Side-chain choices for a minibinder against VapC

This site on the bacterial ribonuclease VapC mixes nonpolar patches with acidic and basic side chains. A binder has to cover the oily surface while compensating any polar groups it cuts off from water.

Target sequence: MARLSYLLDTNVLSVPLAKMPNPGVVQNLEAHASKLALASVTWQELLFGMQLLEPGRRRAQIQDYLVSRVQPCLPILPFDTEAATWQATESARLRRLGQPPAYADAQIAAIAATNGLVLVTRNLRDFRAFDGLVLENWFTPS

Starting 91-residue minibinder: DKSLMKKVLKRIKKNEILKILFALFLFAALAREAEKKEEKKKKGKKKKSDEEIEKIVEKGADLILAFLPYADGIISNEDEFIEKFEKILNQ

Here is the predicted structure of the unmutated complex.
Amino acid sequence: MARLSYLLDTNVLSVPLAKMPNPGVVQNLEAHASKLALASVTWQELLFGMQLLEPGRRRAQIQDYLVSRVQPCLPILPFDTEAATWQATESARLRRLGQPPAYADAQIAAIAATNGLVLVTRNLRDFRAFDGLVLENWFTPS
Amino acid sequence: DKSLMKKVLKRIKKNEILKILFALFLFAALAREAEKKEEKKKKGKKKKSDEEIEKIVEKGADLILAFLPYADGIISNEDEFIEKFEKILNQ
């Protein structure tokens, strides 16, 4: 089983679709494909988007893609008690500093930090204030 | 630059895991945007917001359903695929 190194936020690439495919993102996905994981909150967002499609063939195709192709090849890490404890501590600390984090961002950060993973995101500003969190941005601007 | 796009898409096509991850990120970016808009809905604008959110997820589905047949080798005409894919991206 491959050792995980990176947690991907859904906005990890935060790339306007007009700039896809981004060479830096593609290069890093290619180099690290066996070391990637998703957070359970990210999985929820993907399934939510799929469920908003009208029932029918298109939704069934997207559901099949997510369940039959994505889920078997990408670990989906849970939000567990250790992550909840980390999130509570960090969110309270940041609130006292006047910098309360967005709830979903704090959950993703907690999963990354408690699993020792690098969080890959373009939204470095949203995550920079968390202690003990290692960040990378894979986007190449040109 | 369409030349760079062609080169990057060919690299994606050659790697099964990369195909899956790239298609995932196309959908994920739009799914996150849709969920954020769902959370910010206001009572007086609910119907207009619902239509906007639905368009976002439909675009994500269009991108996956255009890309995967190309990536899986079902569609052989690369220029035709690229034209369709760019049209959806720029909607």

All structures and binding effects here were computed, not measured. Each design was compared with the baseline, meaning the best design up to that point, and only improvements were carried forward. Residues belong to the binder unless marked as the target's.

The first design combined M5V, E16D, E35Y and I53F, and computed binding went down sharply. The shorter D16 lost the salt bridge to target R69. Y35 added a hydrogen bond to target Q44, and F53 reached target F48 and L52, but these additions apparently did not compensate.

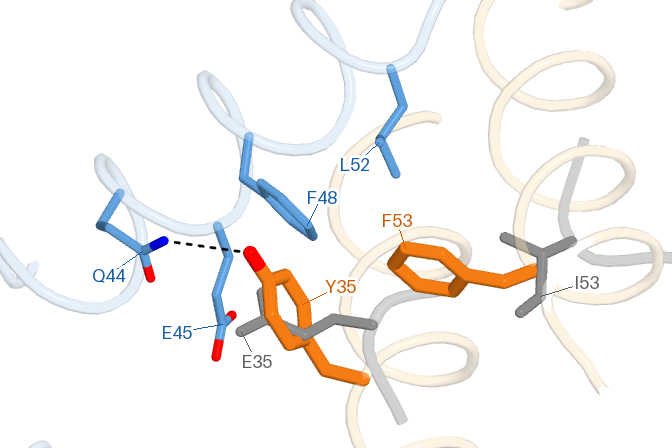
E35Y and I53F beside target Q44, E45, F48 and L52, with old side chains gray, new ones orange and the target blue. Each close-up shows one of several predicted models, with close polar atoms joined by dashes; the text counts only contacts that most of the models share.

L24I, A29T, R32K and E54R gave a predicted gain and became the baseline. I24 still lay against target L46 and V70, T29 only grazed the target, and R54 newly reached target E54, plausibly a better charge match. However, K32 lacked arginine's salt bridges to target D9, E45 and D105, and backbone hydrogen bonds to target Y65 disappeared, so the contacts explain the gain poorly.

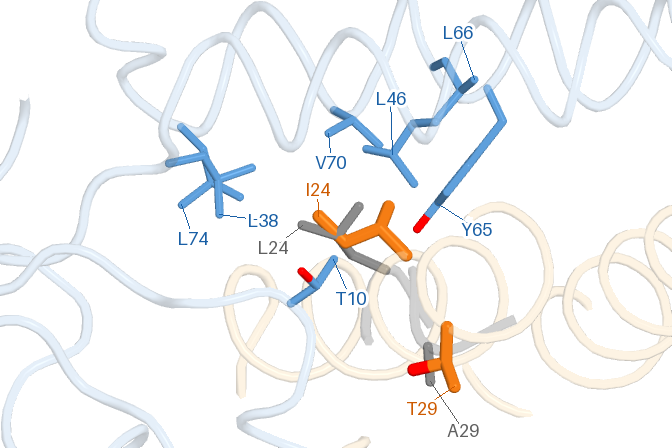
L24I and A29T with target T10, L46, Y65 and V70.

F27K with V57Y was predicted to weaken binding greatly. F27 had nestled among target L46, G49, M50 and I62. Lysine kept only the first two contacts and probably paid for bringing a charge into nonpolar surroundings, while Y57 lost valine's contact with target L53.

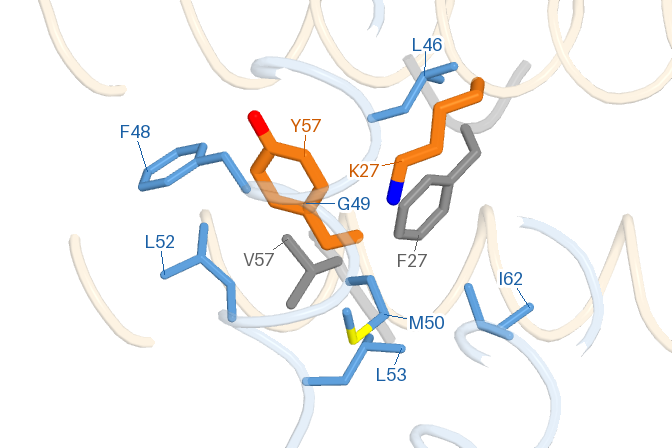
F27K and V57Y among target L46, G49, M50, L52, L53 and I62.

With L4M and I64M, computed binding went up, and both substitutions joined the baseline. In the first helix, M4 reached target P23, where the baseline's leucine had no lasting contact. M64 kept its predecessor's partners, target I62 and Y65. Flexible methionine may have fitted better at either site.

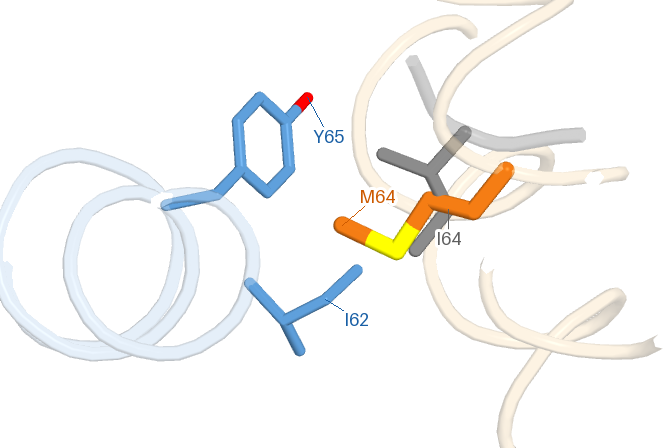
I64M beside target I62 and Y65.

F25Q and E33K left predicted binding about the same. In the second helix, Q25 gave up the ring's contacts with target L8, V12 and L38, but met target V15 and hydrogen-bonded to the backbone of target L13, perhaps an even trade. Position 33 stayed off the interface.

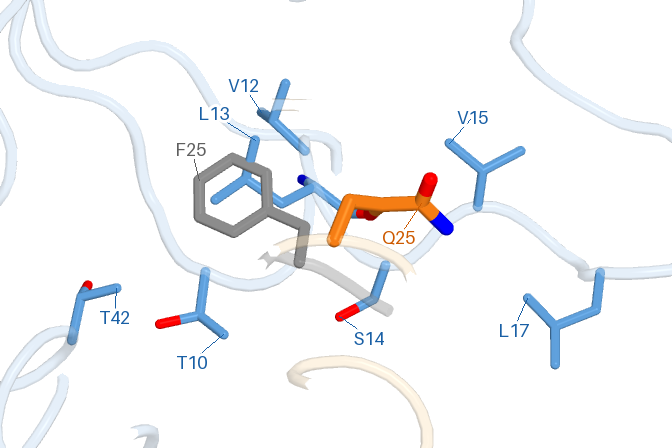
F25Q near target V12, L13 and V15.

R11F, A23D, E35F and L68K together produced a large predicted loss. F11 could not keep the salt bridge to target E30, F35 dropped a hydrogen bond to target Q44, and K68 let go of target Y65. D23 hydrogen-bonded to that tyrosine, though sheltering a carboxylate there may have been costly.

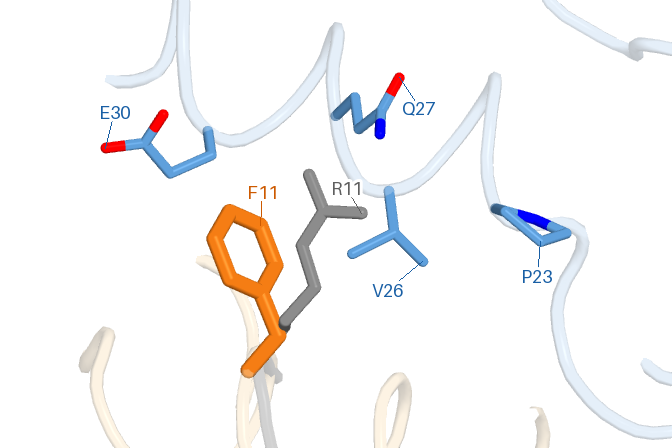
R11F with target P23, V26, Q27 and E30.

A design carrying N15I, F27L, E58V and M64A was expected to reduce affinity severely. Of the five target residues around F27, leucine retained only I62. A64 was too short to reach target Y65, and V58 lost the salt bridge to target R58. A new contact between loop residue I15 and target E30 seemingly offered little in return.

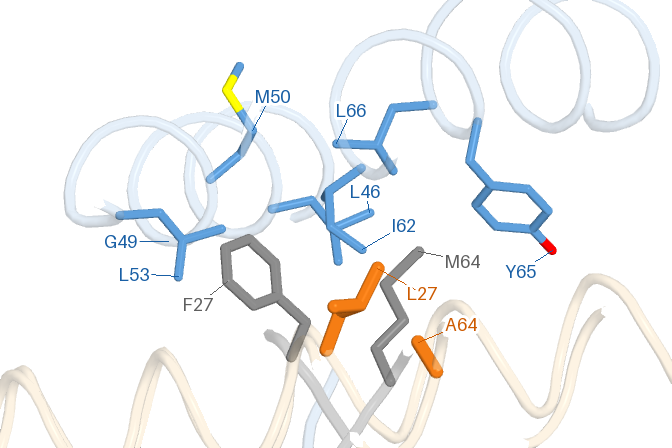
F27L and M64A among target L46, M50, L53, I62 and Y65.

M4E plus E35K made no appreciable difference to computed binding. E4 still rested on target P23. K35 replaced a like-charge pairing with a salt bridge to target E45, which looked favorable, yet the pair brought no net benefit.

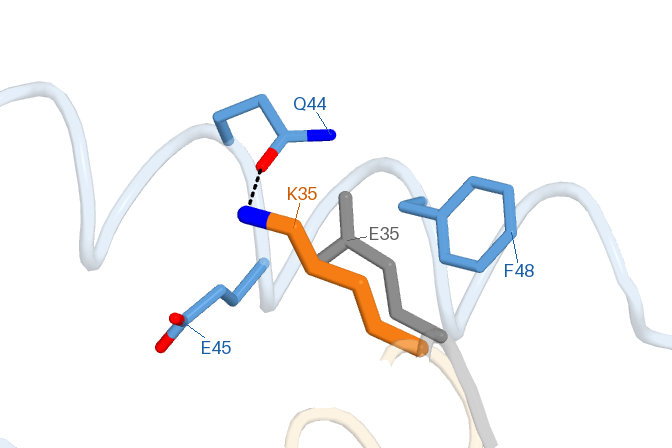
E35K beside target Q44, E45 and F48.

Pairing V8I with E35K also left the prediction level. The same salt bridge formed, and the larger I8 extended from target P23 to P21 and V26, while some packing elsewhere slipped. The bridge may have been too exposed to water to contribute much.

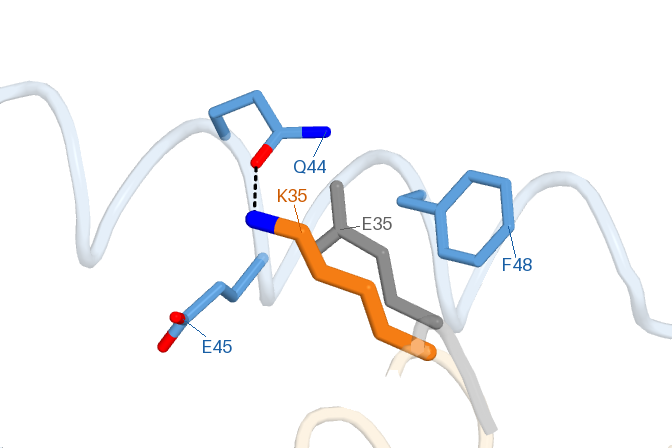
E35K in this design, with target Q44, E45 and F48.

F25H and A28L were predicted to strengthen binding and entered the baseline. H25 kept target L13 while exchanging target L8, V12 and L38 for V15 and L17. L28 reached target E45 as well as L46, and nearby K32 gained hydrogen bonds to target T10. Leucine may have filled space that alanine left empty, but neither substitution was tested alone.

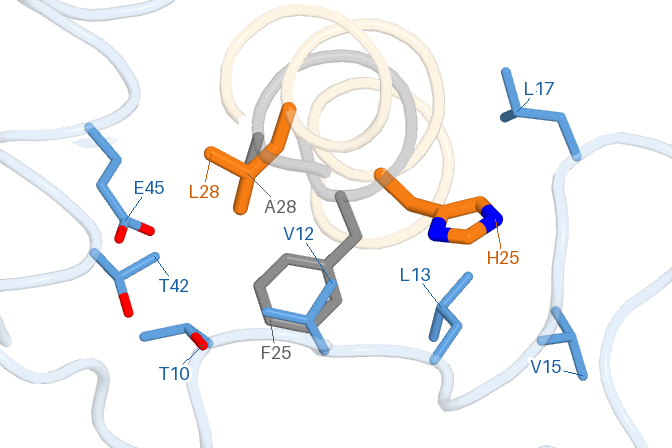
F25H and A28L near target T10, L13, V15, L17 and E45.

Computed binding fell steeply with M5K, K19W, I20F and I53F. W19 removed a positive charge near target R69 but found no stable partner. F20 shifted from target C73 toward Y65 and R69, K5 stayed on target M20, and F53 met target L52. The added bulk may have disturbed the fit, since F27 lost target I62.

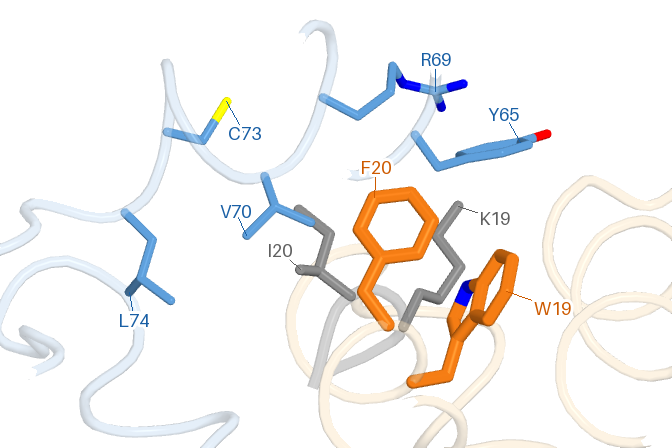
I20F and K19W beside target Y65, R69, V70 and C73.

M5V, K19A, I20F and E58Y were predicted to diminish binding. V5 kept target M20, A19 only brushed target Y65, and F20 touched more of the target than isoleucine had. However, Y58 traded its salt bridge to target R58 for a hydrogen bond to the backbone of target E54, and the bridge from E16 to target R69 vanished. Those lost charge pairs may have outweighed the extra packing.

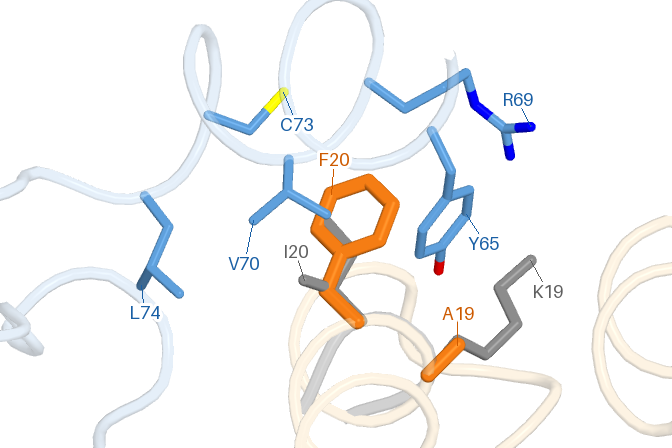
I20F and K19A beside target Y65, R69, V70 and C73.

Next came H25Q, K32T, V57L and L89I, a predicted loss. Q25 hydrogen-bonded to the backbone of target L13, but the short T32 lost lysine's hydrogen bonds to target T10. Even the conservative substitutions shed contacts, L57 with target L53 and I89 with target A18.

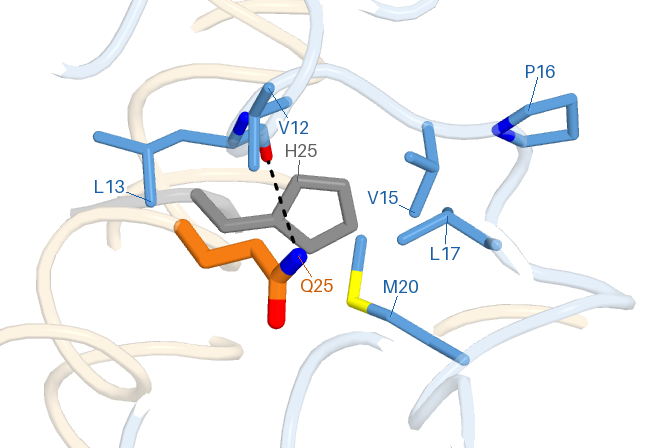
H25Q near target L13, V15, L17 and M20.

For L28F with K32N, computed binding went down. F28 kept target E45 and L46 and added T10, whereas N32 lost both the hydrogen bonding to target T10 and the packing against target E45. As with threonine, insufficient reach at position 32 is a plausible cause, though the larger ring could share responsibility.

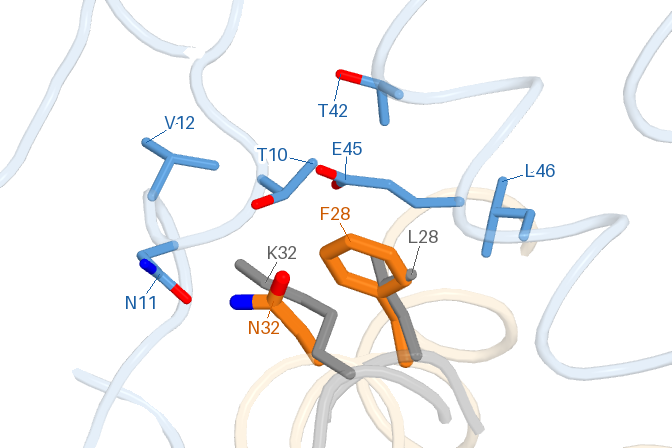
L28F and K32N with target T10, E45 and L46.

V57S and A61W, both in the third helix, were expected to reduce affinity substantially. Serine abandoned valine's patch on target G49, L52 and L53. W61 hydrogen-bonded to the backbone of target G49 and covered target M50 and I62, both of which F27 lost, suggesting that tryptophan crowded out its neighbor.

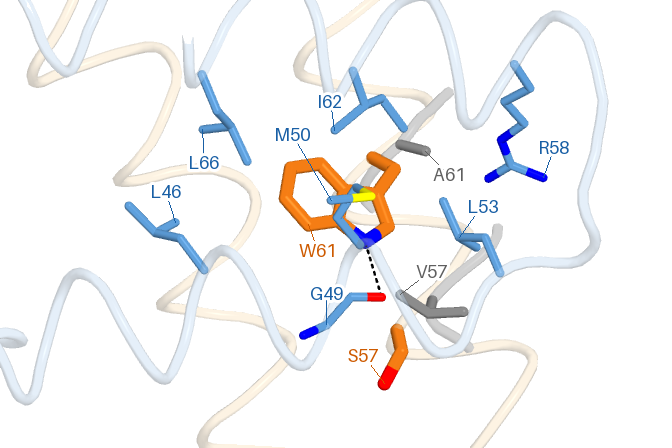
A61W and V57S among target G49, M50, L53, R58 and I62.

I20V and E35A were essentially neutral in the prediction. Valine preserved the contacts with target V70 and C73. Alanine still touched target F48 and removed the like charge beside target E45, again suggesting that this repulsion mattered little.

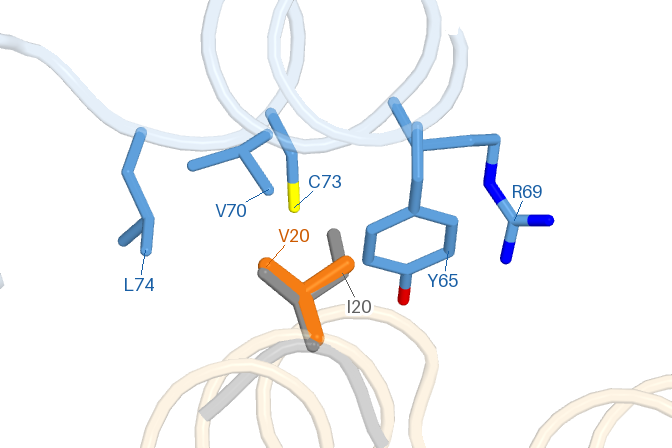
I20V near target V70, C73 and L74.

F27Q with A31V was predicted to weaken binding. Glutamine formed a hydrogen bond to the backbone of target L46 but surrendered all of the ring's nonpolar packing. The new contact from V31 to target G49 was probably too small a replacement.

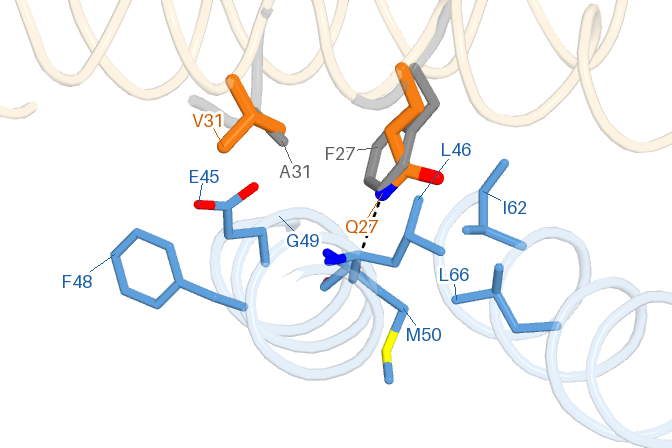
F27Q and A31V among target L46, G49, M50 and I62.

The best design overall carried L4M, L24I, F25H, A28L, A29T, R32K, E54R and I64M, a large predicted gain over the start.

Final sequence: DKSMMKKVLKRIKKNEILKILFAIHLFLTLAKEAEKKEEKKKKGKKKKSDEEIRKIVEKGADLMLAFLPYADGIISNEDEFIEKFEKILNQ

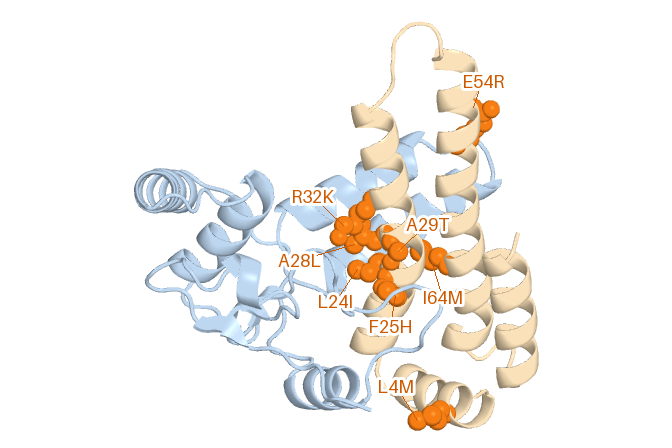
The final complex, with the target pale blue, the binder pale orange and side chains that differ from the start as orange spheres.

The predictions favor a nonpolar core on the binder's second and third helices. That means phenylalanine at 27 against target L46, M50 and I62, compact V57 and A61 beside it, branched aliphatic residues at 20 and 24, and M64 and L68 along target Y65. They also favor H25 together with L28, and a long basic side chain at 32 near target T10 and E45. Around the core, the preferred design pairs R11, E16, R54 and E58 with target E30, R69, E54 and R58, respectively, while position 35 appears tolerant of glutamate, lysine or alanine.

Predicted losses accompanied replacing F27 or V57, shortening K32, and putting aromatic bulk at 20, 35, 53 or 61, and a new hydrogen bond was no guarantee against them. Because the substitutions always came in groups, these preferences for individual positions remain inferences.